# Shaping a minibinder for a Lentibacter copper(I)-binding protein

A methionine on a β-strand, with its flexible, sulfur-containing side chain, is the landmark of this site on the copper(I)-binding protein from Lentibacter. The binder set against it is a 73-residue minibinder. None of the variants has been made or assayed, so every structure and every effect on binding is a prediction.

Target sequence: MRFFVVLLACFLAPALHAQSSPAWTAGHSGKASFASAQGANGLGATLRFEDGESTAQLFITGLWSARPLTLRLSVSYAGGKITPLDTYRHGKIVMLQGQPAYSLTLPRTALRPLKGGDTLIIEDLTQRGVIPLTGSSAAIKAAEAGTGL

Starting binder: SALLELATGGEPLELSEDVLKLSEADFEAFMKRQLEEMMGGRVSPEEARAIEAFARRSARRFMRFRRKMDAAQ

In silico complex, binder last:
């Protein structure tokens, strides 16, 4: 049985090649709060909230491709409805905690699908990755509440 | 290192088009300069060692990522 470790904020550890349970968890580091989860095949998602900001940053790590203009992000619901997250927005490549990441800035009001949906879908023309949204509502709310400090 | 994460607050570092094309060594130097700037330019010997190790690891991870991107054409 492989050992899975959830990486929450703040560690510049040696590469951890496996993550724990896909459930979303919340954390805090410096002036920011985070909600994050691990998906299959090394994919990870992190939402970063900073005090006083009306936006949040969504980061996707562990990508198979780095061409931001070809990536699409959406949320599927248990009934099969699919809601885009990135309508009229383009992400960019950044370094997050020493790792390359696709970064998309969203208004906090656009986070509703991430709280209420079933699965975050990351895809381009060739591949599709998923990150379950198990526990996302509680983790995101906790991270939002932590930005008052 | 945990010291660097506390000092930076987990802020992302945006990469310009020119930076995306750097050699591994030049990317490592770029990361080192950015971390030193984020820490206000004054670092302890412990912080300096952490910055150097972090910059080296970041450069290796970035180069692996860039090679994956190039191979996916």
């Amino acid at each position: 049985m492989r050992f899975f470790v959830v990486l929450l904020a703040c560690f510049l550890a040696p590469a951890l090649h496996a993550q724990s349970s896909p459930a979303w968890t919340a954390g805090h580091s410096g002036k920011a709060s985070f909600a994050s989860a691990q998906g299959a095949n090394g994919l990870g998602a992190t939402l970063r909230f900073e005090d006083g900001e009306s936006t949040a940053q969504l980061f996707i790590t562990g990508l198979w491709s780095a061409r931001p203009l070809t990536l699409r992000l959406s949320v599927s619901y248990a009934g099969g409805k699919i809601t885009p997250l990135d309508t009229y927005r383009h992400g960019k490549i950044v370094m997050l905690q020493g790792q390359p990441a696709y970064s998309l800035t969203l208004p906090r009001t656009a986070l509703r699908p991430l709280k209420g949906g079933d699965t975050l879908i990351i895809e381009d023309l060739t591949q599709r990755g998923v990150i379950p949204l198990t526990g996302s509502s509680a983790a995101i709310k906790a991270a939002e509440a932590g930005t008052g400090l | 290192s945990a010291l660097l994460e506390l000092a930076t607050g987990g802020e992302p570092l945006e990469l310009s088009e020119d930076v995306l094309k750097l050699s591994e060594a030049d990317f490592e130097a770029f990361m080192k300069r950015q971390l030193e700037e984020m820490m206000g330019g004054r670092v302890s010997p412990e912080e300096a060692r952490a910055i150097e190790a972090f910059a080296r690891r970041s450069a290796r991870r970035f180069m692996r990522f860039r090679r994956k991107m190039d191979a996916a054409q």

A binder loop runs alongside the target strand carrying that methionine, Met95, while the binder's third and fourth helices add further contacts. Each round makes one substitution in the parent sequence, meaning the best binder so far.

## Round 1: Pro12Gln

Binder Pro12, in the loop, rests against target Arg48, Phe59 and Val94. What does Pro12Gln do?

Result: Computed binding goes down, and no reliable bound arrangement emerges. A flexible, polar glutamine probably suits this largely nonpolar patch less well than a compact ring.

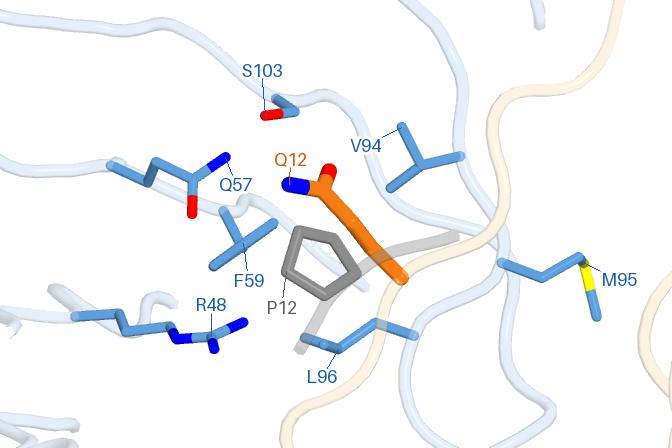
Pro12Gln, with the old side chain in gray, the new one in orange, and target residues including Arg48, Phe59 and Val94 in blue. Each close-up shows one of several predicted models, with close polar atoms joined by dashes; a bond that most other predictions lack is treated as absent in the text.

## Round 2: Ser58Glu

On the binder's fourth helix, Ser58 just grazes target Met95 and Gly98. How does Ser58Glu fare?

Result: Predicted affinity is far lower, and the binder's placement becomes uncertain. There may be too little room here for a longer, charged side chain.

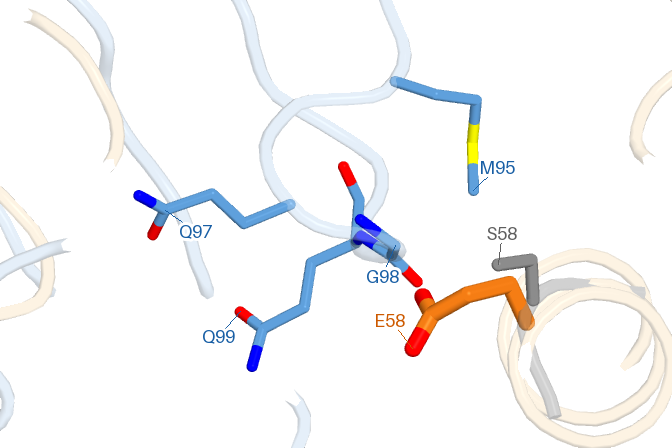
Ser58Glu, overlaid on the parent's pose, near target Met95, Gln97, Gly98 and Gln99.

## Round 3: Leu13Asn

Binder loop residue Leu13 shares a backbone hydrogen bond with target Met95. What follows from Leu13Asn?

Result: The variant scores far below the parent sequence and cannot be placed with confidence. Asparagine has the same backbone groups, which suggests that a hydrophobic side chain helps hold them in position.

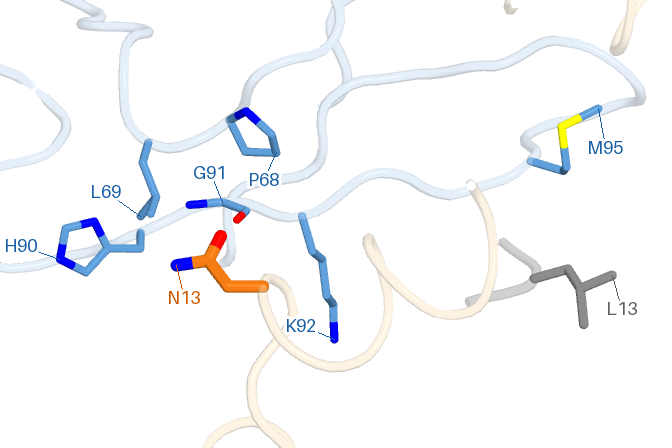
Leu13Asn, overlaid on the parent's pose, with target residues including Lys92 and Met95.

## Round 4: Leu4Glu

Leu4, in the binder's first helix, has no lasting contact with the target. Does Leu4Glu matter?

Result: The substitution is predicted to be neutral and is not kept. Glutamate makes no steady contact either, so the added charge presumably has little to act on.

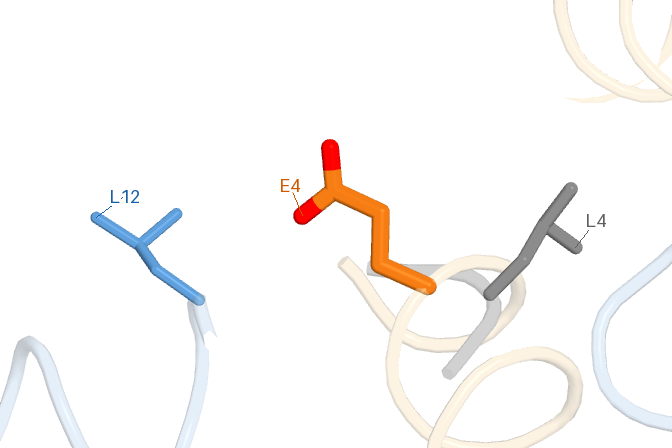
Leu4Glu, shown with target Leu12.

## Round 5: Leu13Phe

What if Leu13Phe puts an aromatic ring on the binder residue whose backbone pairs with target Met95?

Result: Predicted affinity is lower, and the binding geometry is left in doubt. Hydrophobicity alone seems insufficient here, perhaps because the broad ring fits poorly.

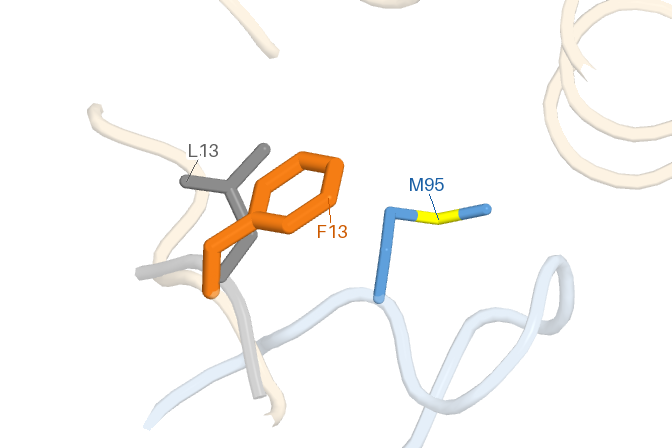
Leu13Phe beside target Met95.

## Round 6: Glu14Gln

Binder Glu14, in the loop, lies against target Lys92 and forms a salt bridge with it. What happens when Glu14Gln removes the charge?

Result: Computed binding is about the same, and the parent sequence stays. Gln14 hydrogen-bonds to target Lys92, while binder Glu11 gains a salt bridge to target Arg48 and binder Ser58 settles against target Gly98. Together these may offset the lost charge pair.

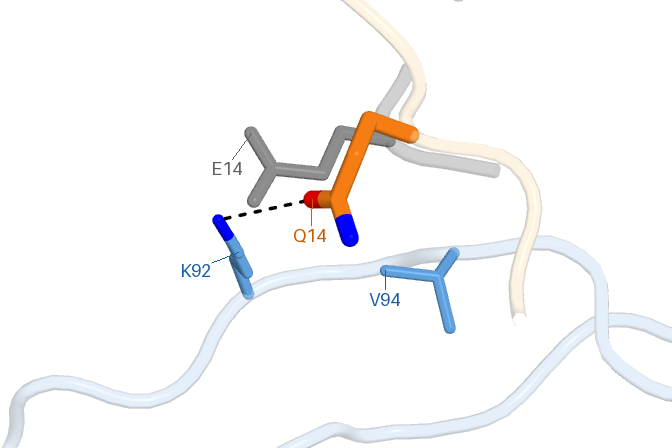
Glu14Gln with target Lys92 and Val94.

## Round 7: Leu3Glu

Binder Leu3, in the first helix, makes no persistent contact with the target. What is the effect of Leu3Glu?

Result: Computed binding goes up, and Leu3Glu enters the parent sequence. Glu3 has no steady target partner either, but binder Ser58 now packs against target Gly98, and binder Phe65 against target Leu63. The benefit appears indirect, and the contacts do not reveal how it arises.

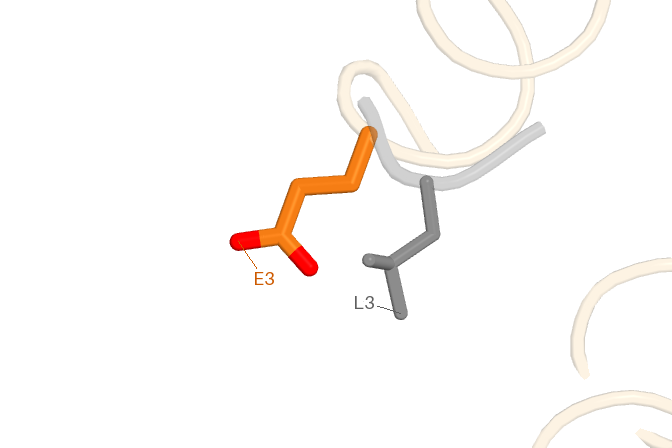
Leu3Glu, with no target residue near enough to draw.

## Round 8: Leu15Phe

Binder loop residue Leu15 nestles against target Ile93, Val94 and Met95, with a backbone hydrogen bond to Ile93. How does Leu15Phe compare?

Result: It scores far below the parent sequence, with no dependable model of the complex. The ring is probably too bulky to let the loop lie close to the strand.

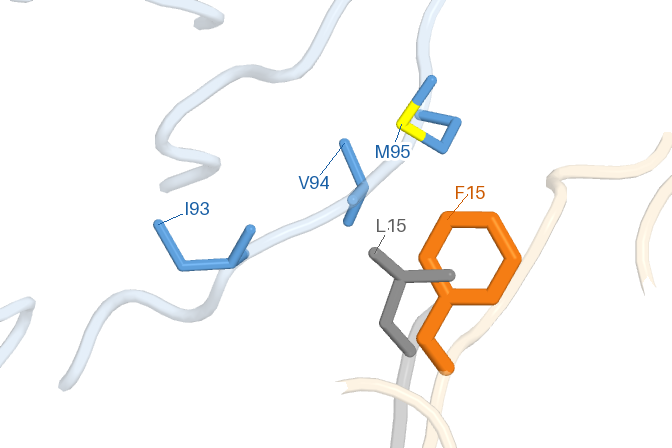
Leu15Phe, overlaid on the parent's pose, against target Ile93, Val94 and Met95.

## Round 9: Glu5Pro

Glu5, in the binder's first helix, does not steadily engage the target. What comes of Glu5Pro?

Result: The substitution is predicted to be strongly deleterious. Pro5 gains no stable contact, and binder Gly10 loses its backbone hydrogen bond to target Arg48. Proline may distort the helix and displace the loop that follows.

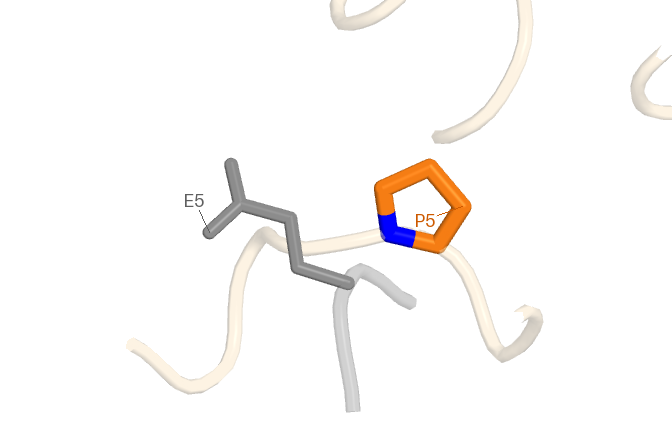
Glu5Pro, with the parent overlaid on the new pose and no target residue close enough to show.

## Round 10: Leu13Ile

Binder Leu13 still pairs with the backbone of target Met95. What happens when Leu13Ile moves the side chain's branch point?

Result: Predicted affinity is much higher, and Leu13Ile joins Leu3Glu in the parent sequence. Ile13 makes the same hydrogen bond, so contacts alone do not explain the gain. Being both β-branched and hydrophobic, isoleucine may steady an extended backbone better than leucine, asparagine or phenylalanine.

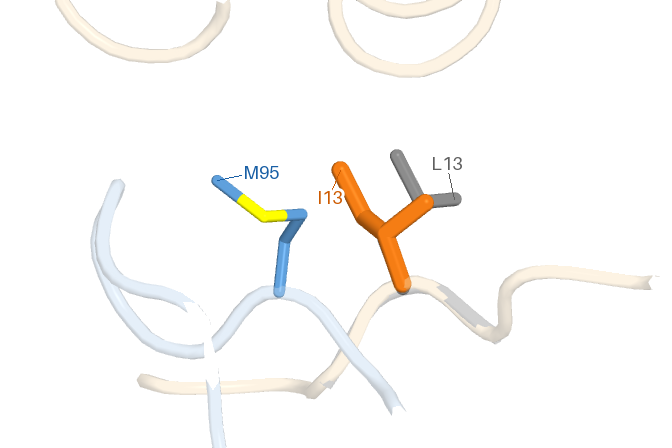
Leu13Ile next to target Met95.

## Round 11: Arg61Lys

From the binder's fourth helix, Arg61 hydrogen-bonds to the backbone of target Gly98. Does Arg61Lys make a difference?

Result: The two score about level, and arginine stays. Lys61 only brushes target Gly98, Gln99 and Pro100, suggesting that the hydrogen bond contributes little.

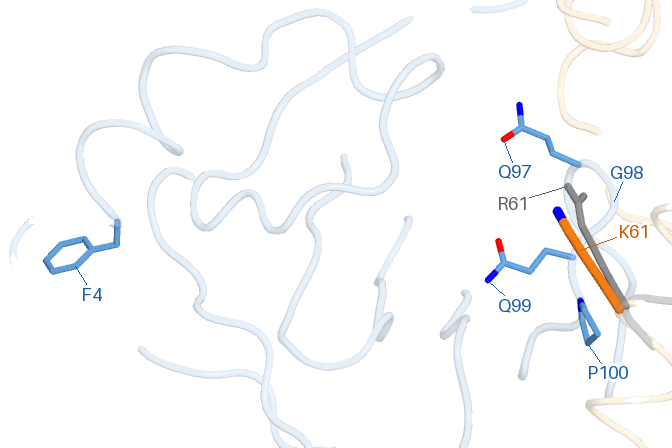
Arg61Lys with target residues including Gly98, Gln99 and Pro100.

## Round 12: Phe65Thr

Binder Phe65, on the same helix, covers target Leu63, Ala66, Ile93 and Pro100. Where does Phe65Thr rank?

Result: Predicted affinity is essentially unchanged, and the substitution is not carried forward. Thr65 retains only the Pro100 contact, but binder Phe62 now reaches target Pro100 and binder Met69 meets target Trp64. These neighbors may compensate for the missing ring.

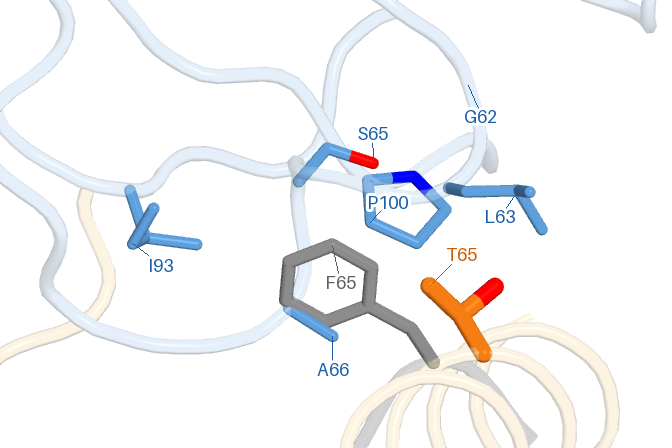
Phe65Thr among target residues including Leu63, Ala66, Ile93 and Pro100.

## Round 13: Pro12Leu

The ring of binder Pro12 sits on target Arg48, Phe59 and Val94. How does the nonpolar substitution Pro12Leu perform?

Result: Computed binding goes down sharply. Leu12 keeps target Phe59 and Val94 but loses Arg48, the binder shifts, and its Glu11 forms a backbone hydrogen bond with target Gln97. Since glutamine also falls short, proline's rigid shape probably matters more than nonpolar character alone.

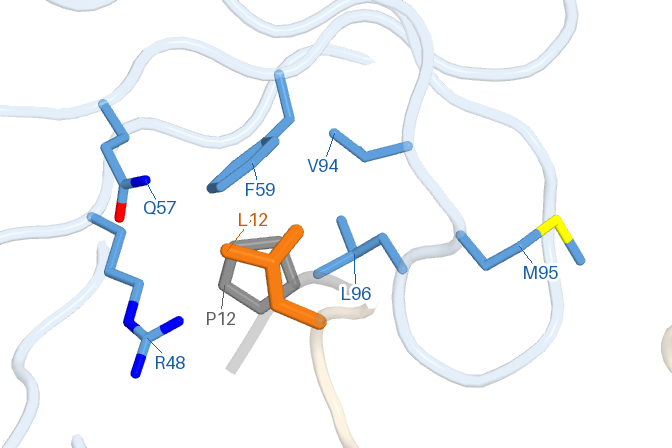
Pro12Leu facing target residues including Arg48, Phe59 and Val94.

## Round 14: Ser58His

Binder Ser58 makes only glancing contact with target Met95 and Gly98. What does Ser58His bring?

Result: The variant scores far below the parent sequence and has no trustworthy placement. Histidine and glutamate differ chemically but are both larger than serine, so crowding is the likely common cause.

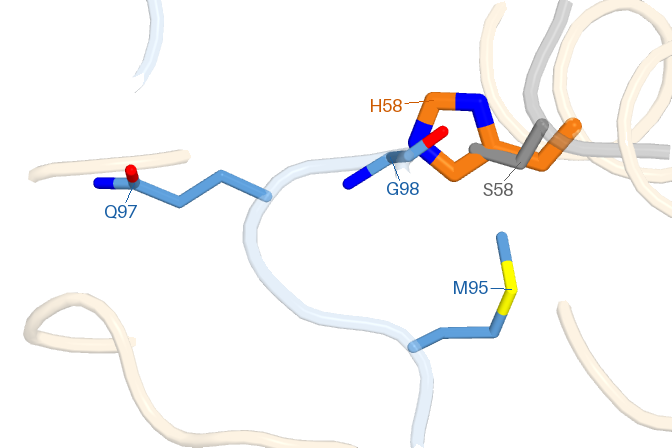
Ser58His near target Met95, Gln97 and Gly98.

## Round 15: Leu15Pro

Binder Leu15 lies along target Ile93, Val94 and Met95. How does the design respond to Leu15Pro?

Result: Predicted affinity is far lower, and the bound position is unresolved. Proline lacks a backbone NH and restricts the chain, which probably hinders pairing with the strand.

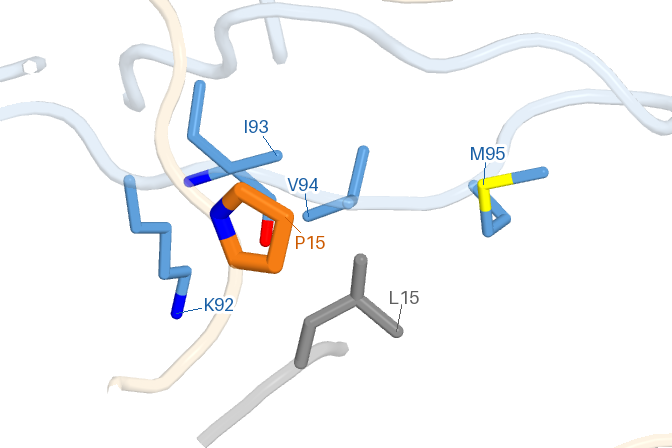
Leu15Pro, overlaid on the parent's pose, along target Lys92 through Met95.

## Round 16: Leu15Val

What if Leu15Val shortens the binder side chain that touches target Ile93, Val94 and Met95?

Result: The change is predicted to be neutral, so leucine remains. Val15 keeps all three contacts and forms a backbone hydrogen bond with target Ile93. Unlike phenylalanine or proline, valine seems to offer both modest bulk and a backbone suited to a strand.

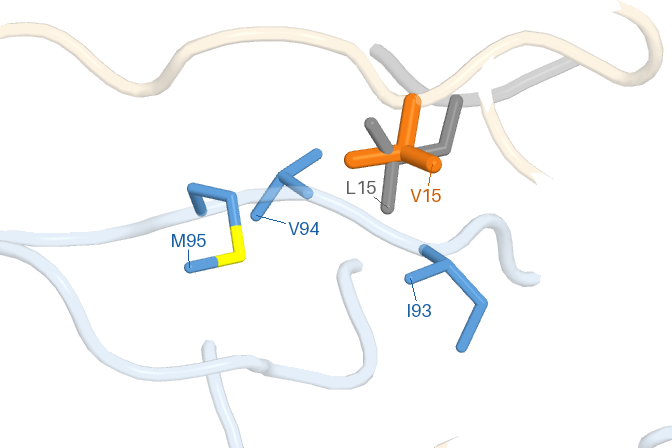
Leu15Val against target Ile93, Val94 and Met95.

## Round 17: Phe27Val

Phe27, on the binder's third helix, leans on target Met95. What is the outcome of Phe27Val?

Result: Computed binding goes down steeply, leaving no convincing model of the complex. Aromatic rings pack well against methionine, and valine is probably too short to replace that contact. It may also leave a gap in the binder's core.

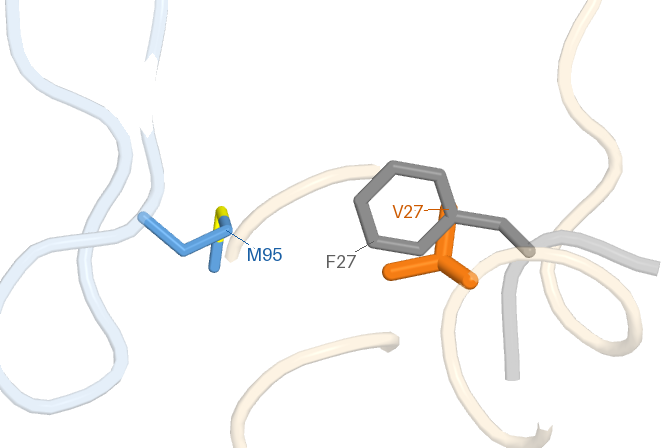
Phe27Val opposite target Met95.

## Round 18: Gly10Asp

In the current parent sequence, binder loop residue Gly10 skims target Ser29, Phe34, Arg48, Leu96 and Gln97. What happens when Gly10Asp adds a side chain?

Result: The substitution is predicted to be deleterious. Asp10 packs against target Phe34 and makes a backbone hydrogen bond to target Arg48, so its contacts do not account for the loss. The loop may depend on glycine's conformational freedom.

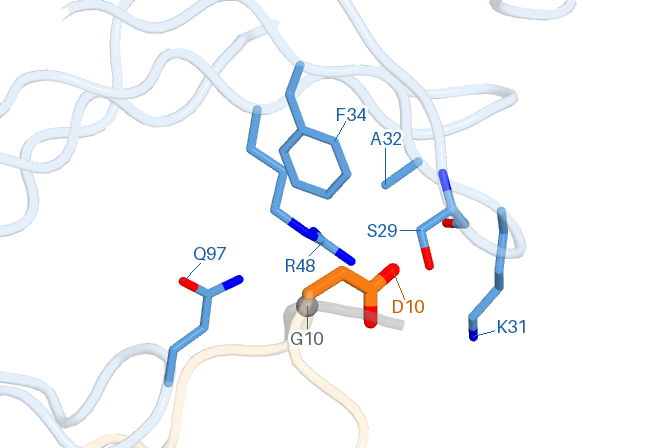
Gly10Asp with target residues including Ser29, Phe34, Arg48 and Gln97.

## Which design ranks highest?

The best variant carries Leu3Glu and Leu13Ile. It scores far above the starting binder, and its interface is predicted with confidence.

Final binder: SAELELATGGEPIELSEDVLKLSEADFEAFMKRQLEEMMGGRVSPEEARAIEAFARRSARRFMRFRRKMDAAQ

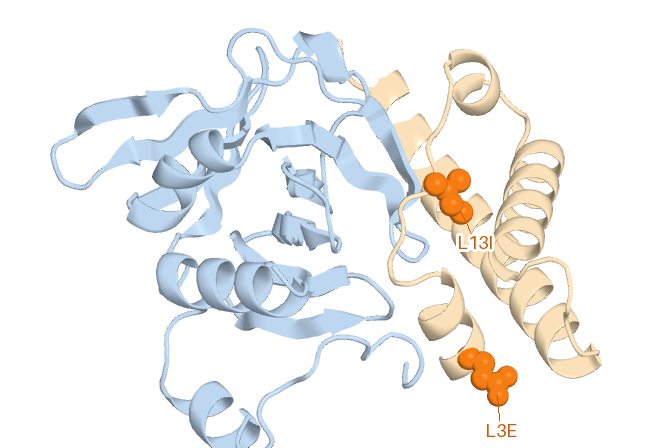
The whole final complex, with the target in pale blue, the binder in pale orange, and binder Glu3 and Ile13 as orange spheres.

## What does this target want from a binder?

The predictions favor an extended binder loop lying along target Lys92 through Met95. They prefer proline at binder position 12, against target Arg48, Phe59 and Val94, and isoleucine at 13, where the backbone pairs with target Met95. Position 15 suits a modest aliphatic side chain, leucine or valine, while either glutamate or glutamine at 14 can partner target Lys92.

Around that loop, they favor glycine at binder position 10, phenylalanine at 27 against target Met95, and a small serine at 58 near target Gly98. Glutamate is preferred to leucine at binder position 3, although it has no steady target contact. Binder positions 4, 61 and 65 tolerate the single alternative tried at each.

The computed rankings argue against larger side chains at binder positions 10 and 58, glutamine or leucine at 12, asparagine or phenylalanine at 13, phenylalanine or proline at 15, valine at 27, and proline at 5 in the first helix.